# A minibinder against UPF0303 protein RNA01_07950

The starting design is a 67-residue helical minibinder that lays its second helix across helices and loops of UPF0303 protein RNA01_07950, from Pseudomonadota.

Target sequence: MSNDRTLLDTLAGQEEAFVFKAFNEITAIEIGEHLLRAAREGNLPVVIDIRTSDRTLFHVALPGSSPDNDDWARRKSNTVLRFHKSSMRVGENYRLKGREVSAELGMDPFDYASHGGSFPVRVIGTGVVAAITVSGMASEDDHGLIVRVLEDYLSDE

Starting design: RDYLKNFTLRLLRRYLQVTREEIRVAREQLRATPAGQGEERARIASRIAALEEREFAVEQAIAEQER

Predicted complex (target, then binder):
Amino acid sequence: MSNDRTLLDTLAGQEEAFVFKAFNEITAIEIGEHLLRAAREGNLPVVIDIRTSDRTLFHVALPGSSPDNDDWARRKSNTVLRFHKSSMRVGENYRLKGREVSAELGMDPFDYASHGGSFPVRVIGTGVVAAITVSGMASEDDHGLIVRVLEDYLSDE
Amino acid sequence: RDYLKNFTLRLLRRYLQVTREEIRVAREQLRATPAGQGEERARIASRIAALEEREFAVEQAIAEQER
Repeated sequence: MSNDRTLLDTLAGQEEAFVFKAFNEITAIEIGEHLLRAAREGNLPVVIDIRTSDRTLFHVALPGSSPDNDDWARRKSNTVLRFHKSSMRVGENYRLKGREVSAELGMDPFDYASHGGSFPVRVIGTGVVAAITVSGMASEDDHGLIVRVLEDYLSDE
Repeated sequence: RDYLKNFTLRLLRRYLQVTREEIRVAREQLRATPAGQGEERARIASRIAALEEREFAVEQAIAEQER
């Protein structure tokens, strides 16, 4: 296997498939509530955050999380809002190239993170307008929670 | 095209739904673009053609997985 692109292709597919017809403050509340319900049912020690480039639309910190999770959530969301790709997809691209987030590459680690757990809100006809973020578990689990919730939420759209 | 083989059937079906919606939106954009903007109209038409190719590829991937 000369190039294992399976994860990268899967992430790209999720981001092309899980797009919105519309997004506003109500959409953010509804998604945030679904994420919160799932996290509480699983007793997950996470921060949940939904934001645009200049507004926070939803933010909760569950028991067992810490301010470090809030900072990770901010940095993961910055990556999504800059690259218009999930933070896990950005991270997988870097891993395949043998690189990490660095100030030399224009991604200061004080402001960015390329770990899984932030996902773009892409609106058909418009583009990426927000980031949905979970911080507190392993990268794959943070990312997976968002994808599972979006898959169910968007199937009713 | 080869990346579609890594998608689950559920993801492929959502991707098809989104692709069809993008086609509808792009066709409306074309209808709304004045005839005097030929370069923009050609750009939108090229996008529609690319989306239609994607639609076909996704349909084929779904059919292959349902086989």

Along that helix, binder L11, R14, Y15 and V18 cover the target stretch from G13 to V19. Binder R10 pairs with target E151 and D152, and binder E21 rests on target I124. From outside the helix, binder Y3, F7 and R54 reach target D9, G13 and E16, respectively.

Nothing here is measured: the structures are predictions, and each effect on binding is a computed judgment of the modelled interface.

## 1. V25→L

Binder V25, on the second helix, only grazes target I124. Leucine brings a large predicted gain, and this mutant becomes the parent. L25 sits against I124, suggesting that the longer hydrophobic side chain closes a gap. Other contacts shift too, including a new hydrogen bond from binder T8 to target E151.

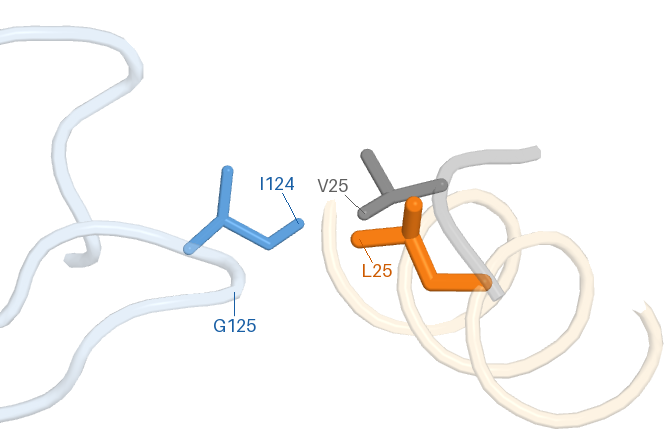
V25→L, with the old side chain in gray, the new one in orange, and target I124 and G125 in blue. Here and below, any dashes link polar atoms that lie close in one sampled model; the text counts only contacts that most of the models share.

## 2. Y15→K

Binder Y15 lies over target G13, E16 and A17 and hydrogen-bonds to E16. With lysine, predicted affinity decreases sharply. The mutant cannot be placed reliably on the target. Lysine could complement E16, but probably cannot replace the ring's broad packing surface.

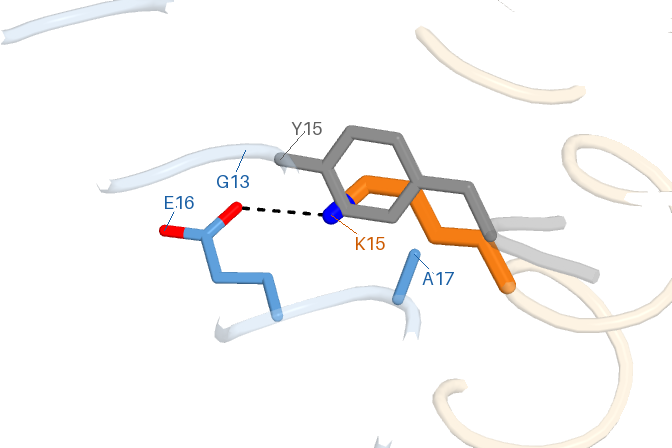
Y15→K beside target G13, E16 and A17.

## 3. Y3→K

In the binder's first helix, Y3 leans on target D9 and T10. The mutation is predicted to destabilize the complex considerably. K3 still touches D9 and forms a salt bridge with target E16, but leaves T10, while binder Y15 slips off target G13. The new charge pair apparently does not repay the lost packing.

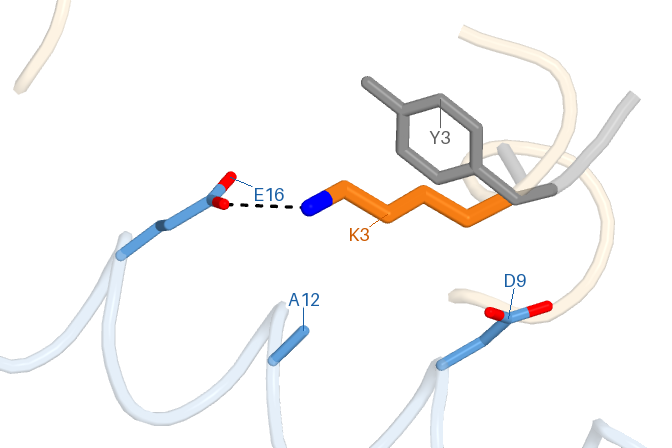
Y3→K near target D9, A12 and E16, with the parent laid onto the mutant's pose.

## 4. Y15→N/V18→K

Binder Y15 covers target G13, E16 and A17, and binder V18, a turn along, touches target V19. Changing both gives a large predicted loss. No dependable binding pose emerges. Removing nonpolar surface from the middle of the interface is a plausible cause, though this mutant cannot apportion the blame.

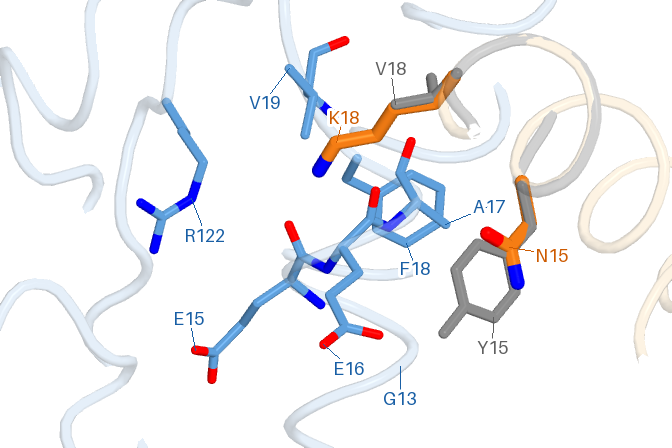
Y15→N/V18→K laid onto the parent's pose, near target residues including G13, E16, A17 and V19.

## 5. E21→A/Q29→R

On the binder's second helix, E21 contacts target I124, while Q29 has no consistent partner. Together the mutations are predicted to stabilize the complex, and both are carried forward. A21 only brushes I124, as R29 does target G125, so the contacts explain little. Removing a charge beside isoleucine may help, but neither mutation is tested alone.

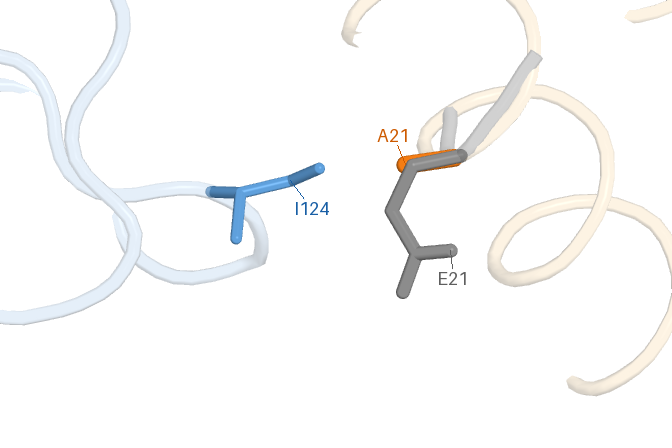
E21→A next to target I124.

## 6. Y15→R/E22→D

This pair replaces the binder's ring over target G13, E16 and A17 and shortens binder E22, which lies against target I124. Predicted affinity decreases steeply. The pose is too uncertain to interpret, and either the missing ring or aspartate's shorter reach could contribute.

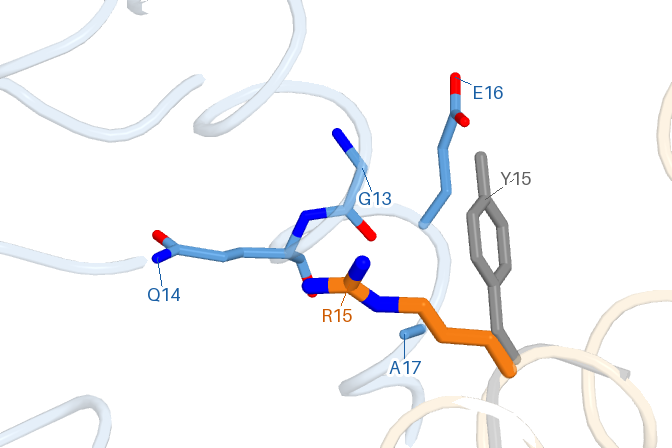
Y15→R near target G13, Q14, E16 and A17, with the mutant laid onto the parent's pose.

## 7. A21→S

Binder A21 makes only glancing contact with target I124. Serine leaves predicted affinity essentially unchanged, so the parent keeps alanine. S21 touches I124 just as lightly, which suggests room for a small hydroxyl but no use for it.

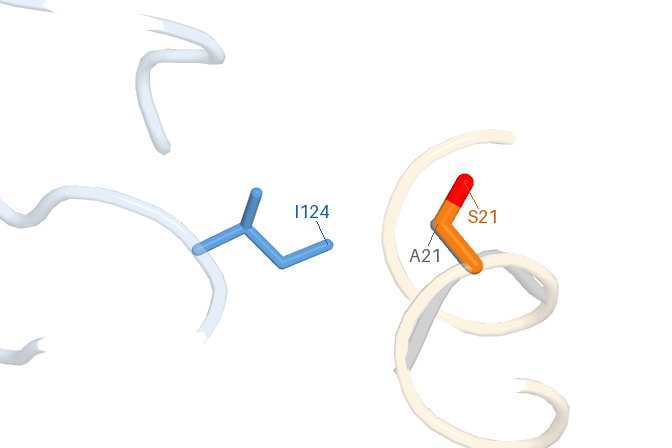
A21→S beside target I124.

## 8. T8→H

From the loop before the binder's second helix, T8 hydrogen-bonds to target E151. The result with histidine is a large predicted loss. H8 hardly reaches E151, the hydrogen bond is gone, and binder Y15 and E22 lose target G13 and I124, respectively. The bulkier ring may change how the whole helix sits.

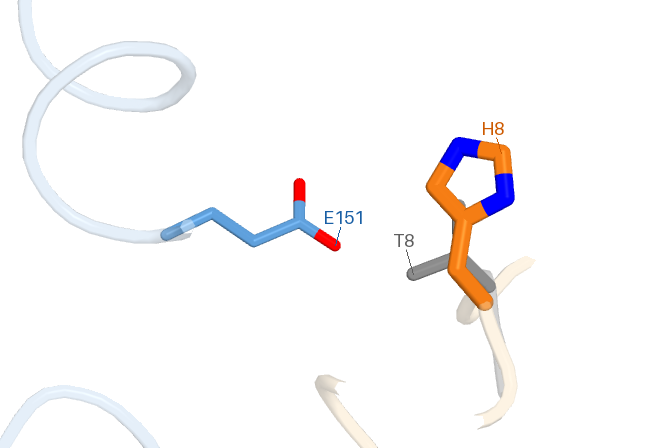
T8→H and target E151.

## 9. L11→M

Binder L11, early in the second helix, rests on target F18. Predicted affinity increases with methionine, which joins the parent. M11 keeps F18 and adds target Q14, probably because its flexible, unbranched chain follows the surface further.

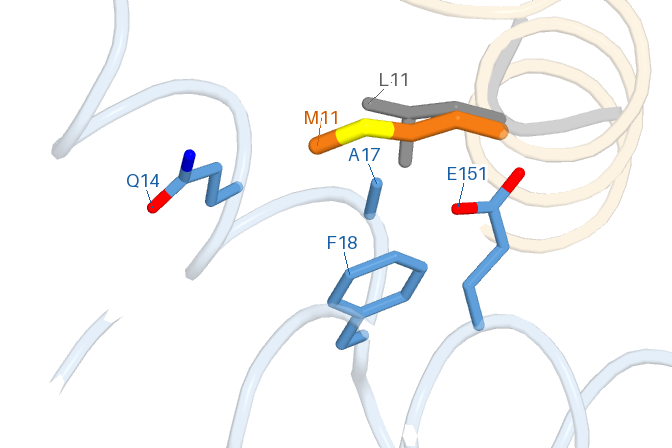
L11→M among target Q14, A17, F18 and E151.

## 10. A21→G

The methyl group of binder A21 skims target I124. Removing it is predicted to destabilize the complex greatly. G21 has no lasting target contact, and binder R10 and R14 lose packing against target D152 and L154, respectively. Since serine is tolerated and the original contact is so light, glycine's tendency to loosen helices is the likely explanation.

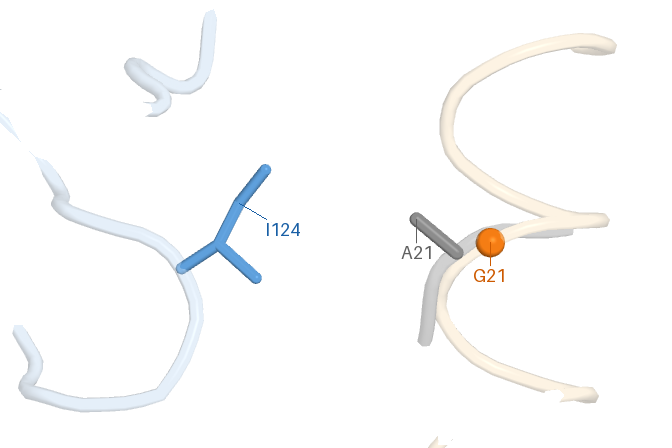
A21→G opposite target I124.

## 11. R14→H

Binder R14 hydrogen-bonds to the backbone of target V19 and L154 and forms a salt bridge with target E157, despite the like charge of target K21 nearby. Histidine produces a large predicted loss. H14 retains the V19 bond and packing against L154, but loses the L154 bond and the salt bridge. Shorter and mostly neutral, it seems unable to span these partners.

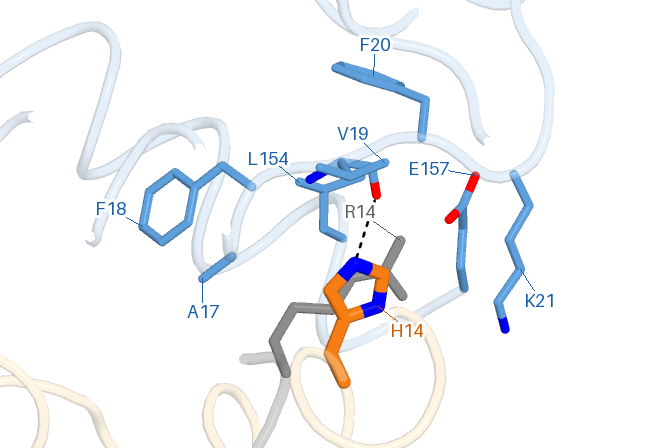
R14→H with target residues including V19, K21, L154 and E157.

## 12. Y15→N

Asparagine alone now replaces binder Y15 over target G13, E16 and A17. Predicted affinity decreases markedly, and no trustworthy pose is found. A small polar side chain presumably leaves this patch uncovered. That could suffice to explain mutant 4, leaving the effect of V18→K unknown.

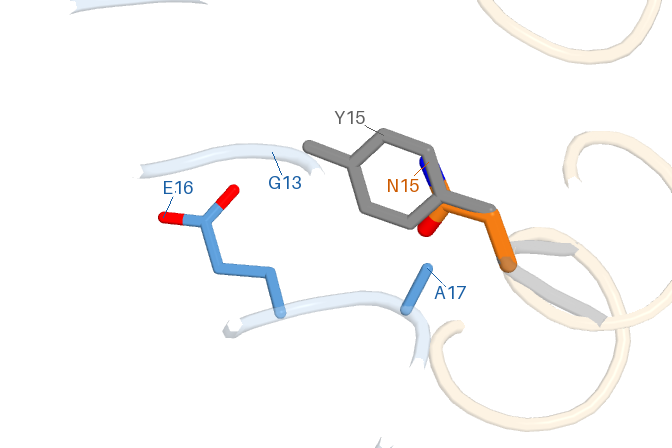
Y15→N laid onto the parent's pose, beside target G13, E16 and A17.

## 13. Y15→R

Binder Y15, with its packing on target G13, E16 and A17, becomes arginine while binder E22 stays intact. This is predicted to destabilize the complex severely. R15 touches the same residues and forms a salt bridge with E16, yet binder Y3 leaves target D9 and T10, and binder T8 loses its bond to target E151. As with lysine, charge appears a poor substitute for a flat, rigid ring.

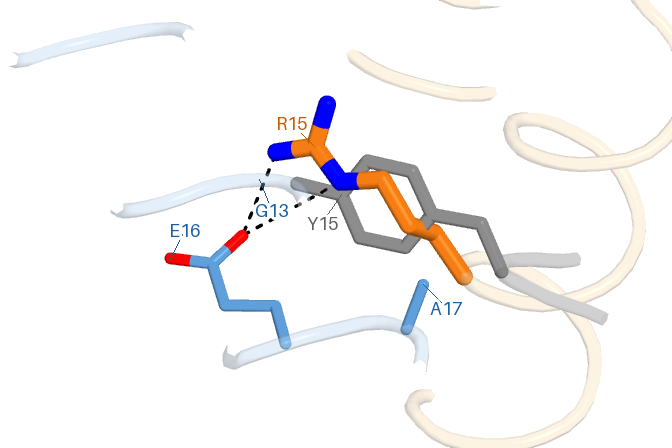
Y15→R against target G13, E16 and A17.

## 14. F7→I

Binder F7 extends from a loop onto target T10 and G13. A large predicted loss follows the change to isoleucine. I7 finds no stable partner, and binder Y15, E22 and R54 also give up packing. Hydrophobicity alone seems insufficient without the ring's reach and shape.

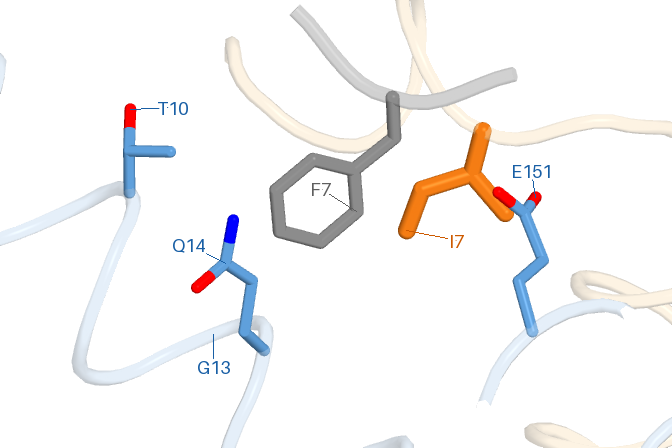
F7→I near target T10, G13, Q14 and E151.

## 15. R10→H

Binder R10 lies along target E151 and D152, with a salt bridge to D152 and a hydrogen bond to target S155. With histidine, predicted affinity decreases. H10 keeps only the E151 packing, probably lacking the length and charge this acidic patch favors.

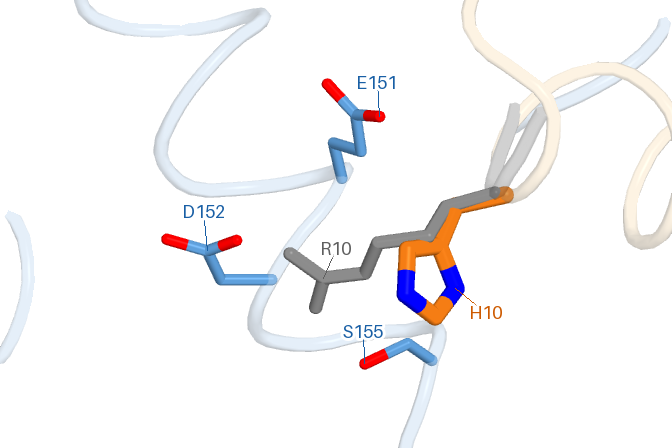
R10→H facing target E151, D152 and S155.

## 16. R54→A

From the binder's third helix, R54 rests against target E16 and forms a salt bridge with it. Trimming it to alanine is a predicted loss. A54 no longer reaches the target, and binder M11 trades target Q14 for E151. The missing charge pair is the simplest explanation.

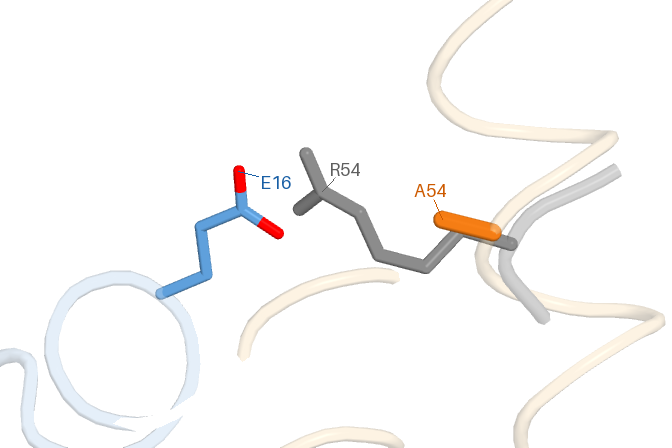
R54→A across from target E16.

## The best design and what the target favors

Mutant 9 is the best of the series. It carries L11→M/E21→A/V25→L/Q29→R, with a confidently modelled interface and a large predicted gain over the start.

Final design: RDYLKNFTLRMLRRYLQVTRAEIRLARERLRATPAGQGEERARIASRIAALEEREFAVEQAIAEQER

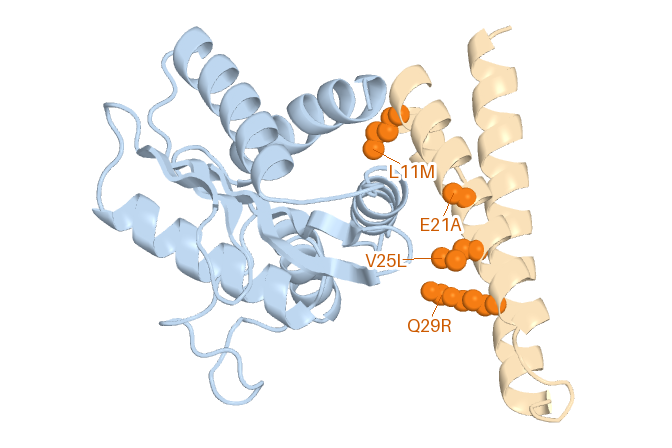
The final complex, with the target in pale blue, the binder in pale orange, and side chains that differ from the start as orange spheres.

The predictions favor aromatic side chains at binder positions 3, 7 and 15, covering the target helix from D9 to A17. Target G13 has no side chain, so it plausibly offers a flat seat for the rings at 7 and 15. Methionine is preferred at binder position 11, against target Q14 and F18, and leucine at 25, against target I124.

Around this packing, the predictions favor arginine at binder positions 10, 14 and 54, paired with target D152, E157 and E16, respectively, and threonine at 8 to bond with target E151. Binder position 21 accepts alanine or serine, while the separate roles of 18, 22 and 29 remain unresolved.

On the binder, the predictions argue against glycine at 21, histidine at 8, 10 or 14, isoleucine at 7 and alanine at 54. They also disfavor exchanging Y3 or Y15 for a positive charge, even when a salt bridge forms, or shrinking Y15 to a small polar side chain.